# Reading a nanobody interface on an Anaerolinea phosphoesterase

The target is a phosphoesterase from Anaerolinea, possibly one domain of it: MEPLITLGVVADTHVPDRVNALHPALIECLRAQGVQRILHAGDVCVPAVLDELEQVAPVSAARGNRDWMFTPALPWAVEMELGGARLALIHGQGSFLRYWWDKALYVLQGYRFERYRNVVLRACPHADVIIYGHTHQAENRREGGKLFFNPGSASLGIIPGRVPPSFGVLRIYAGGRVEGEIHVLKGWKVQRGRWVRG

The starting binder is a nanobody (VHH): QVQLVESGGGLVQPRGSLRLSCAASGFTSSVYAMSWYRQAPGKEREMVSTIISIGDPTNYSDSVKGRFTISRDNAKNTVYLHMNSLKPEDTAVYYCNAFTRYGYPWGQGTQVTVSS

Co-folded model of the target and the binder:
Amino acid sequence: MEPLITLGVVADTHVPDRVNALHPALIECLRAQGVQRILHAGDVCVPAVLDELEQVAPVSAARGNRDWMFTPALPWAVEMELGGARLALIHGQGSFLRYWWDKALYVLQGYRFERYRNVVLRACPHADVIIYGHTHQAENRREGGKLFFNPGSASLGIIPGRVPPSFGVLRIYAGGRVEGEIHVLKGWKVQRGRWVRG
Amino acid sequence: QVQLVESGGGLVQPRGSLRLSCAASGFTSSVYAMSWYRQAPGKEREMVSTIISIGDPTNYSDSVKGRFTISRDNAKNTVYLHMNSLKPEDTAVYYCNAFTRYGYPWGQGTQVTVSS
Repeated sequence: MEPLITLGVVADTHVPDRVNALHPALIECLRAQGVQRILHAGDVCVPAVLDELEQVAPVSAARGNRDWMFTPALPWAVEMELGGARLALIHGQGSFLRYWWDKALYVLQGYRFERYRNVVLRACPHADVIIYGHTHQAENRREGGKLFFNPGSASLGIIPGRVPPSFGVLRIYAGGRVEGEIHVLKGWKVQRGRWVRG
Repeated sequence: QVQLVESGGGLVQPRGSLRLSCAASGFTSSVYAMSWYRQAPGKEREMVSTIISIGDPTNYSDSVKGRFTISRDNAKNTVYLHMNSLKPEDTAVYYCNAFTRYGYPWGQGTQVTVSS
């Protein structure tokens, strides 16, 4: 069965606040997947990242917590209908107080999917697929009739050095059925904000 | 920020023709694709046609292929839906939307009624 549309999903690229450029393999990996649109779930953090992605396919992006300086025009959430599926694109940091409370809970409890699920579900209750970022932890999980999809960080996973960088692919089929895949980006690591082979 | 305004709806006889317009304003350089959707009473909103700014690929739902044509006028930032051979089943509110870097805006809709 061929999909009606194939989406590339990227988040937490953090250029230049954490890395000097996009992961060296990202563009060609997106091309290899045949993506027809790219969704960026926030923490971009300069327009040049979006320009670079647009060489592959049209891009739409949500604003993350690090996008205040160079990409403030990005919307906080984007709700869209593609291939018959209702999608929401949101970074997922929540309010200022919730953001800092979640940081404290992460120190005490580590990563808990439910904390972030509750934020994005409350923000986008009508979507069939909620696409988010923020945590740097990939998720591809169906719950309550919805798909919760986080591509992970294309630059730095939630535990640097242990969780690799990644991107996602969403395929939308006839009838609005959506399937997600997480793809690990290999061959490179970050040292002092720069990509080096390893 | 992109705003979309549809126009051109109305009452038309079966086998008649109508042209809908969707005018885009605001930061239109960020618009990559524009689409027409329709929603008949009691039904889910459905895609009718899409036009993409890179190249000239267009796409049509099976129910309108050969009868409807989507086109664009870049100088006016306007997309048209040329509807021919209209049927009572085409009666719906027609909505325009856009896929943009900075959002996915919808217009307010325009009513098309094909008399039976």

The site combines target strands (Arg37 to Leu39, Val59 to Ala61, Val78 to Leu82), neighbouring loops, and a helix bearing Leu50, Asp51 and Glu54. The nanobody approaches with CDR3, joined by its CDR1 residue Tyr32 and framework residues Tyr37 and Arg45. Numbering is sequential along each chain and follows no antibody scheme.

All structures and binding outcomes here are computed, not measured. Each candidate is made from the best design so far and compared with it.

## 1. R101K and Y104W

These CDR3 mutations are predicted to be strongly deleterious. In the starting binder, Arg101 forms salt bridges with target Asp51 and Glu54, while Tyr104 lies against target Met80 and Glu81. Lysine keeps the charge but lacks the broad guanidinium group, and tryptophan needs more room. No reliable complex emerges, and either change could be responsible.

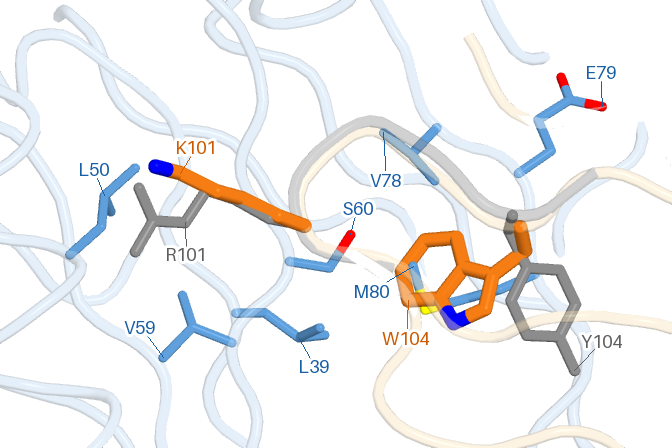
R101K and Y104W laid onto the earlier pose near target Leu50, Ser60 and Met80, with old side chains gray, new ones orange and target residues blue. Only one of the repeated predictions is pictured each time, with dashes for its possible hydrogen bonds; a bond that most other predictions lack is treated as absent in the text.

## 2. Y104F

On its own, Y104F is expected to reduce affinity sharply. The binder's Tyr104 hydrogen-bonds to the backbone of target Glu81, which a phenylalanine side chain cannot do. That bond may help hold the starting design in place, although the mutant's placement is too uncertain to confirm this.

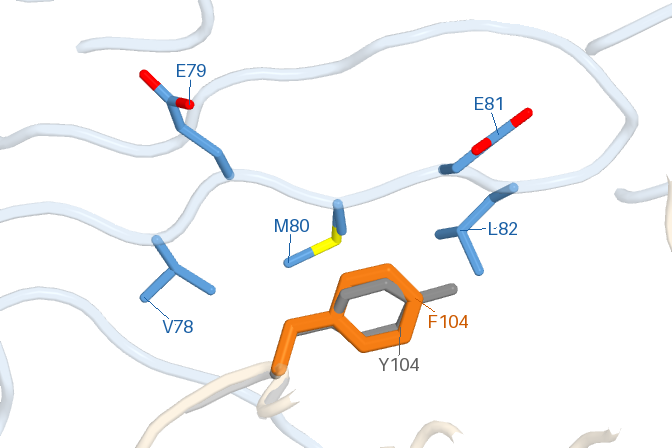
Y104F laid onto the earlier pose beside target Met80, Glu81 and Leu82.

## 3. Y102Q and Y104F

Combining Y102Q with Y104F is also predicted to be highly deleterious. The binder's Tyr102 covers target Ala73 and Leu74, a nonpolar loop patch that glutamine would seem less suited to. No dependable pose results, but Y104F alone already has that effect, so we learn little about position 102.

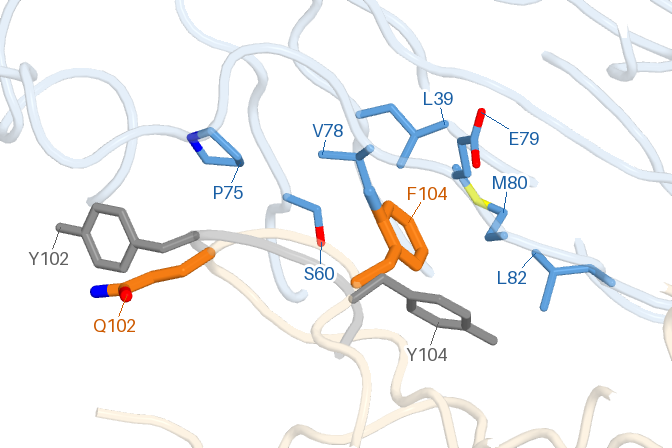
Y102Q and Y104F with target Ser60, Pro75 and Met80.

## 4. F99I and R101K

A large reduction in affinity is expected from F99I with R101K. The binder's Phe99 sits among target Arg37, Leu39, Pro58, Val59, Ser60, Met80 and Leu82. Shorter, branched isoleucine may fill this largely nonpolar pocket poorly, while lysine may weaken the neighbouring salt bridges. The candidate cannot be placed reliably, and the two effects cannot be separated.

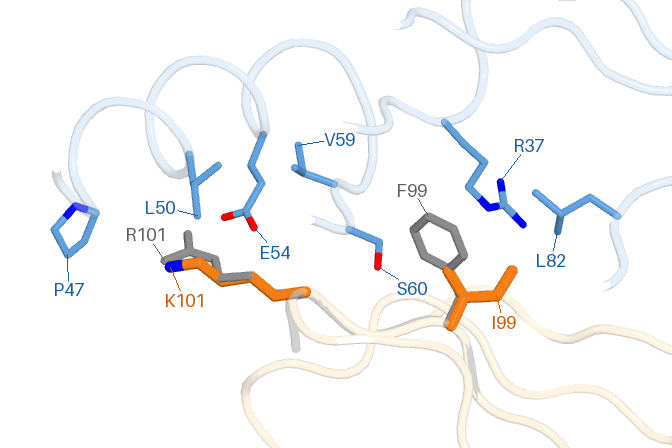
F99I and R101K laid onto the earlier pose near target Arg37, Glu54 and Val59.

## 5. F99L and Y102E

This pair is predicted to be severely deleterious, leaving the binding mode unresolved. Leucine removes the ring from the binder's position 99, and glutamate puts a charge where a ring covered target Ala73 and Leu74. Either could loosen CDR3.

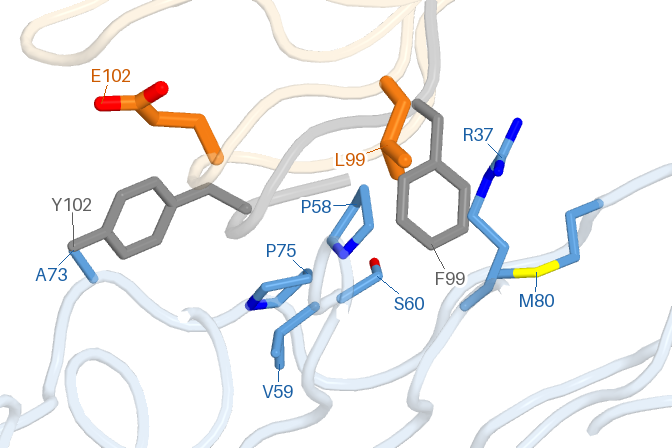
F99L and Y102E laid onto the earlier pose near target Pro58, Ala73 and Met80.

## 6. R101L and Y104D

Together, R101L and Y104D are expected to reduce affinity greatly. Leucine cannot form salt bridges with target Asp51 and Glu54, and aspartate brings negative charge toward target Glu81. Both changes look poorly matched to these acidic surfaces, though there is no trustworthy pose to inspect.

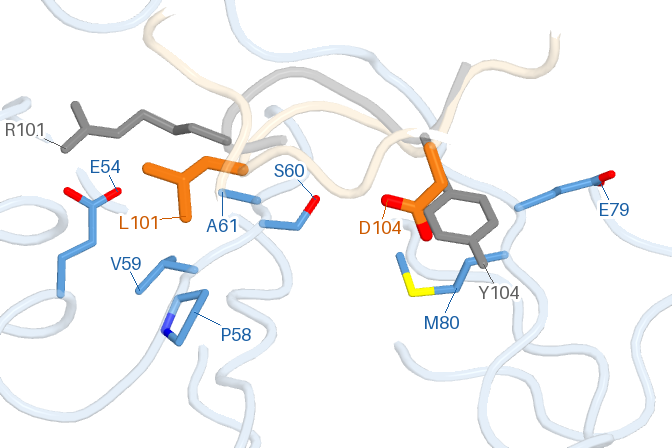
R101L and Y104D laid onto the earlier pose near target Glu54, Glu79 and Met80.

## 7. R101Y

The single mutation R101Y is predicted to be strongly deleterious. Besides its salt bridges, the binder's Arg101 rests against target Leu50 and shares a backbone hydrogen bond with target Ala61. Tyrosine could in principle supply both of those, yet no convincing complex forms. Arginine's charge and shape therefore seem important. The starting design remains the best so far.

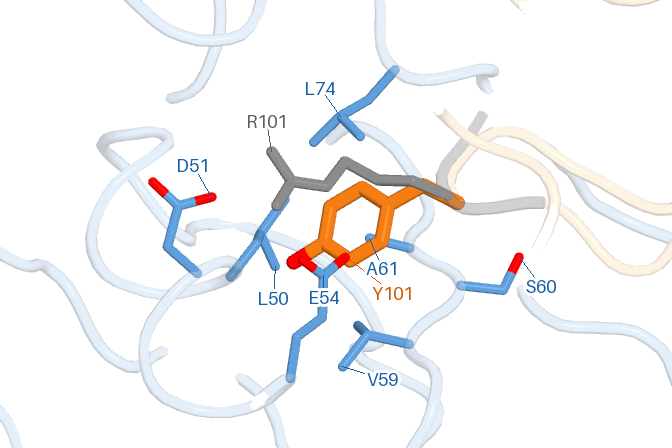
R101Y laid onto the earlier pose beside target Leu50, Asp51 and Glu54.

## 8. V31G and Y104F

Pairing V31G in CDR1 with Y104F is expected to enhance affinity. The binder's Phe104 gives up the hydrogen bond but now reaches target Leu82 as well as Met80 and Glu81. Its framework Trp106 gains contact with target Glu81, while its Tyr32 loses its hold on target Glu54 and Pro58.

Since Y104F alone fares badly, V31G makes the difference here. Neither valine nor glycine has a steady target contact, so the effect may be indirect, perhaps through a more flexible CDR1. Both mutations are carried forward.

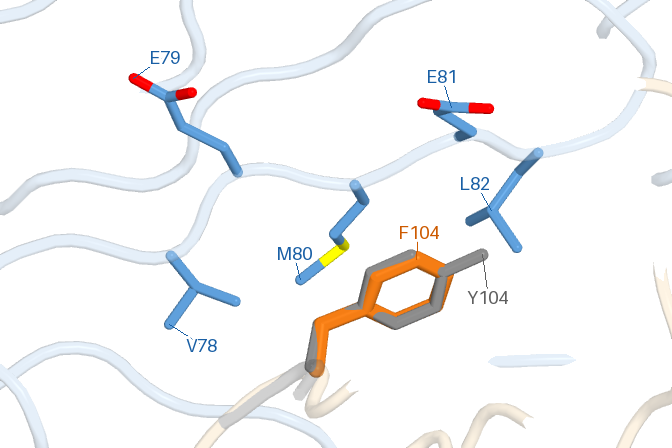
Y104F beside target Met80, Glu81 and Leu82.

## 9. T100I

In CDR3, T100I is predicted to be beneficial. The binder's residue 100 hydrogen-bonds to target Ser60 through its backbone both before and after, so the contacts do not explain the gain. Isoleucine is β-branched like threonine and may support an extended backbone while adding nonpolar surface. It is kept.

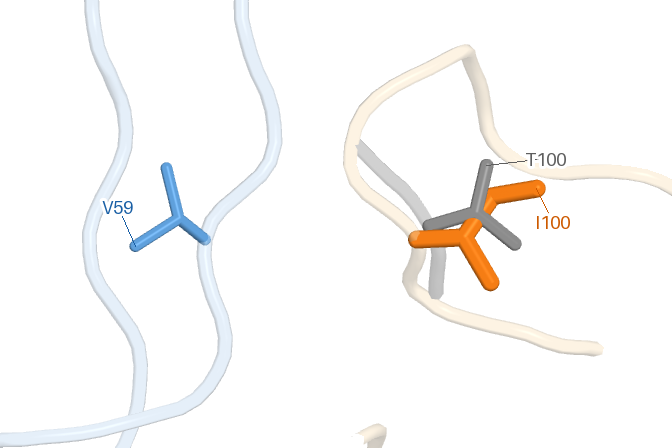
T100I beside target Val59.

## 10. M34I and G55N

Affinity is expected to be enhanced by M34I in CDR1 together with G55N in CDR2. Neither binder position makes steady contact with the target, before or after. An effect on the nanobody's own loops is possible, but neither mutation can be credited separately. Both join the best design so far.

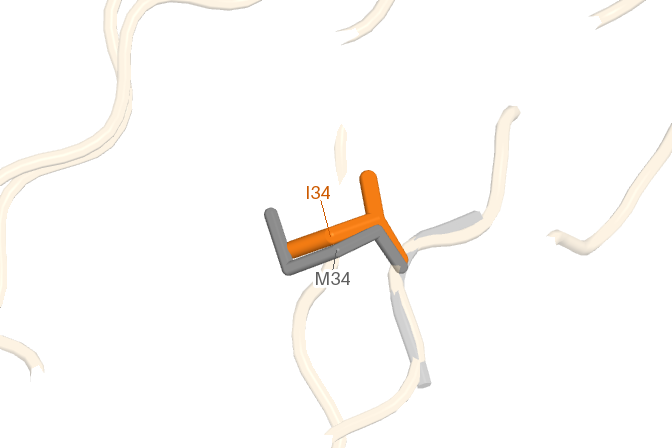
M34I, with no target residue close enough to be drawn.

## 11. F104Y

Restoring tyrosine with F104Y is predicted to be deleterious. The hydrogen bond to the backbone of target Glu81 returns, but the ring no longer lies against target Glu81 or Leu82. The binder's Arg45 and Trp106 also lose their contacts with that glutamate, although its Ser30 gains a hydrogen bond to target Glu54.

In this background, the hydroxyl seems to cost more in surrounding contacts than it adds. Compare candidate 2: the preferred residue depends on the rest of the binder.

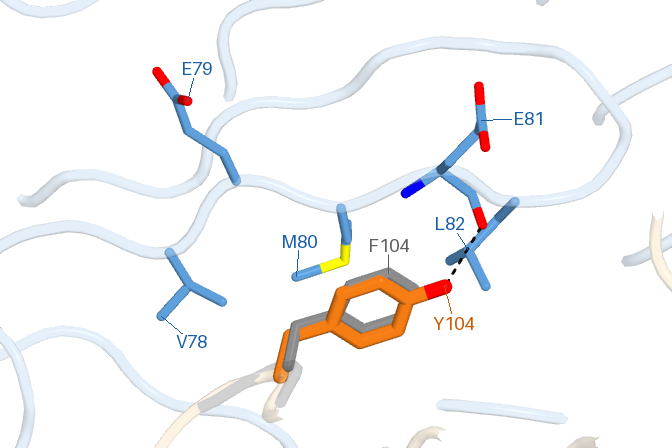
F104Y beside target Met80, Glu81 and Leu82.

## 12. G103S and F104Y

These adjacent mutations are expected to reduce affinity. The binder's Gly103 only grazes target Ser60, Pro75 and Val78, and serine makes no steady contact. Tyr104 touches target Met80 and Leu82 and bonds to the Glu81 backbone.

New hydrogen bonds link binder Ser35, Tyr37 and Asn59 to target Arg37, Gly83 and Leu4, respectively, but binder Ile100 loses its bond to target Ser60. Because F104Y is already unfavorable here, serine's share is unclear.

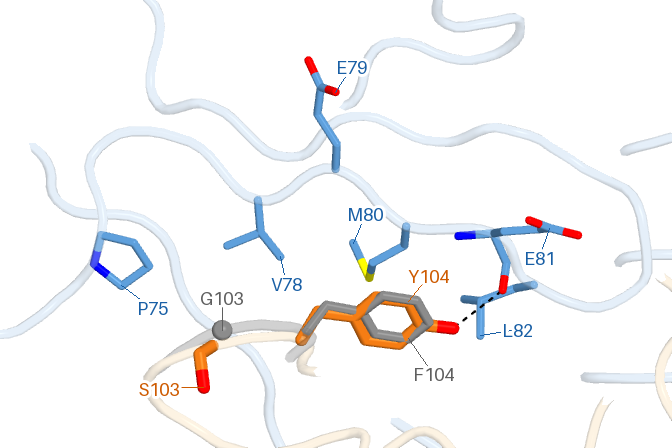
G103S and F104Y with target Pro75, Val78 and Met80.

## 13. F99L

Alone, F99L is predicted to be highly deleterious. Leucine stays against target Ser60 and Met80 and gains a backbone hydrogen bond to target Arg37, but loses the ring's packing with Arg37, Leu39, Pro58 and Val59.

The whole pose shifts. The binder's Ile52 moves from target Pro58 to Ile5, and its Phe104 picks up target Glu79. Binder Arg45 loses its salt bridge, and binder Arg101 its backbone bond to target Val59. The phenyl ring apparently positions the nanobody as well as filling the pocket.

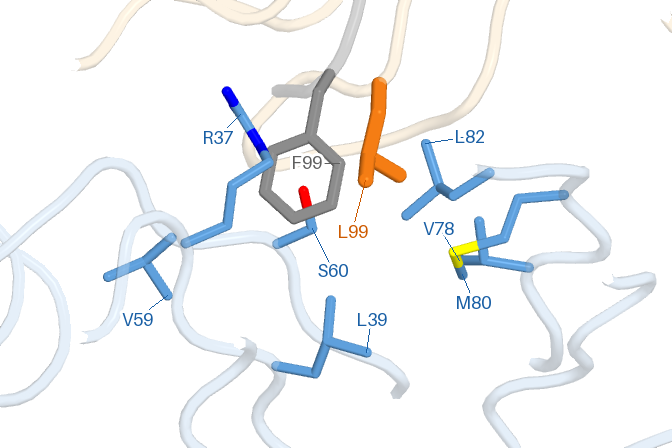
F99L among target Arg37, Leu39, Ser60 and Met80.

## 14. F99Y and F104L

A steep reduction in affinity is expected with F99Y and F104L, and the complex cannot be modelled with confidence. Tyrosine adds a hydroxyl to a mostly nonpolar pocket, while leucine offers less flat surface to target Met80, Glu81 and Leu82. Either may contribute.

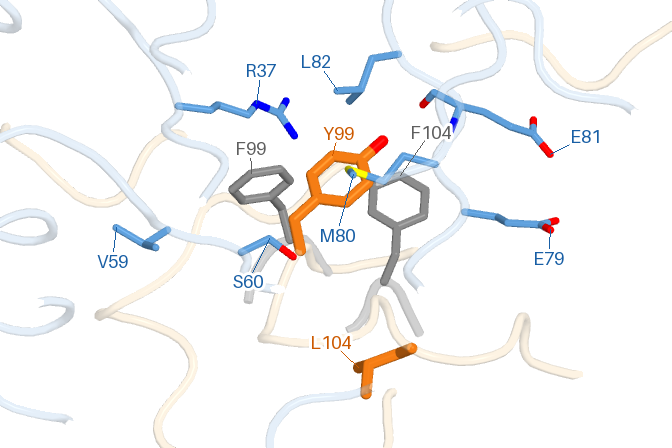
F99Y and F104L laid onto the earlier pose near target Arg37, Met80 and Leu82.

## 15. G31R and S35R

Two arginines in CDR1 are predicted to be strongly deleterious. The binder's Gly31 only brushes target Glu54, Pro58 and Val59, and its Ser35 lies at the edge of target Arg37. Long side chains may crowd these spots, and position 35 would bring like charges together. With no credible pose, this remains inference.

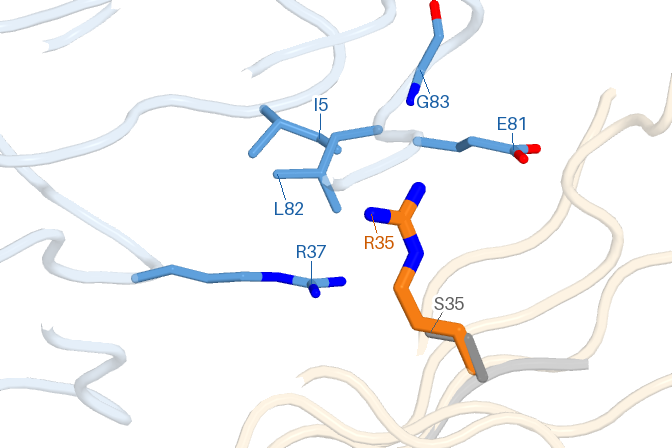
S35R laid onto the earlier pose near target Arg37, Glu81 and Leu82.

## 16. F99E and F104Y

This candidate is expected to reduce affinity drastically, and it has no well-defined placement. Glutamate might pair with target Arg37, but it would also put a charge beside target Leu39 and Met80. F104Y alone is predicted to do less harm, which suggests that the glutamate adds to the damage.

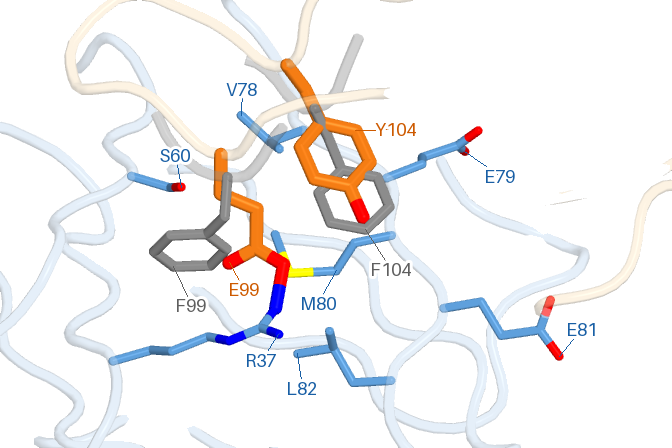
F99E and F104Y with target Arg37, Met80 and Glu81.

## 17. Y32D and F99W

Y32D with F99W is predicted to be severely deleterious. The binder's Trp99 keeps the pocket contacts, extends to target Leu7 and Leu82, and hydrogen-bonds to the backbones of target Ile38 and Pro58. However, Asp32, replacing a tyrosine that only skims target Pro58, sits close to the like-charged target Glu54.

The binder's Tyr37 and Arg45 also lose their bonds to target Glu81, and its Ile54 leaves target Ala57. Repulsion, the larger ring or both may be responsible. A richer set of contacts at one residue need not improve the whole interface.

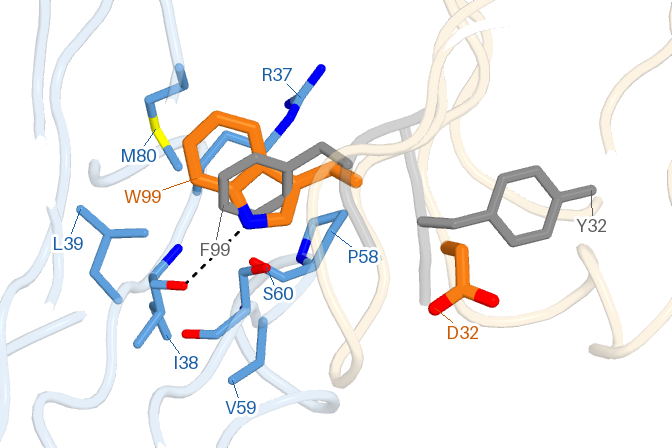
Y32D and F99W with target Arg37, Ile38, Leu39 and Pro58.

## What the predictions favor

The best design overall is candidate 10, carrying V31G, M34I, G55N, T100I and Y104F. It is predicted to bind far better than the start, with a confidently modelled interface.

Its sequence is: QVQLVESGGGLVQPRGSLRLSCAASGFTSSGYAISWYRQAPGKEREMVSTIISINDPTNYSDSVKGRFTISRDNAKNTVYLHMNSLKPEDTAVYYCNAFIRYGFPWGQGTQVTVSS

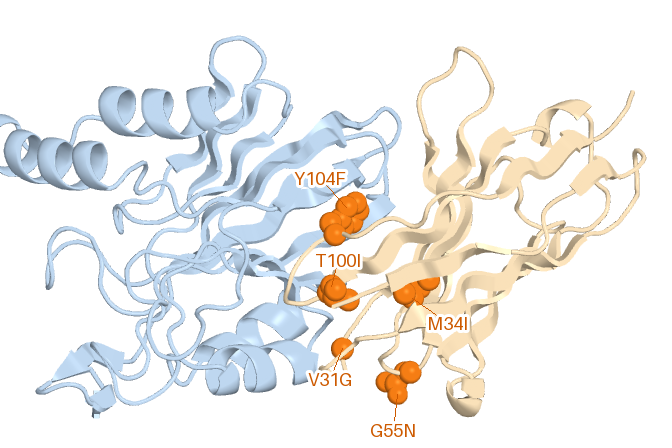
The final complex, with the target pale blue, the binder pale orange and side chains that differ from the start as orange spheres.

CDR3 carries the predicted interface. The predictions favor phenylalanine at binder position 99, in the pocket around target Leu39, Pro58 and Met80, and arginine at 101, facing target Asp51 and Glu54. The backbones of binder Ile100 and Arg101 bond along target Val59 to Ala61. Binder Tyr102 covers target Ala73 and Leu74, though it is never changed alone. At 104, phenylalanine is preferred in the improved background with Gly31, and tyrosine in the starting one.

Around this core, binder Tyr37, Arg45 and Trp106 surround target Glu81, and binder Ser29 bonds to target Glu54. The binder's Met47, Ile52 and Ile54 supply nonpolar contacts with target Ile5, Pro58 and Ala57, respectively.

The predictions argue against shrinking or charging the binder's residue 99 and against replacing its Arg101. More tentatively, since these changes come only in pairs, they disfavor acidic side chains near target Glu54 or Glu81, and arginines at binder positions 31 and 35.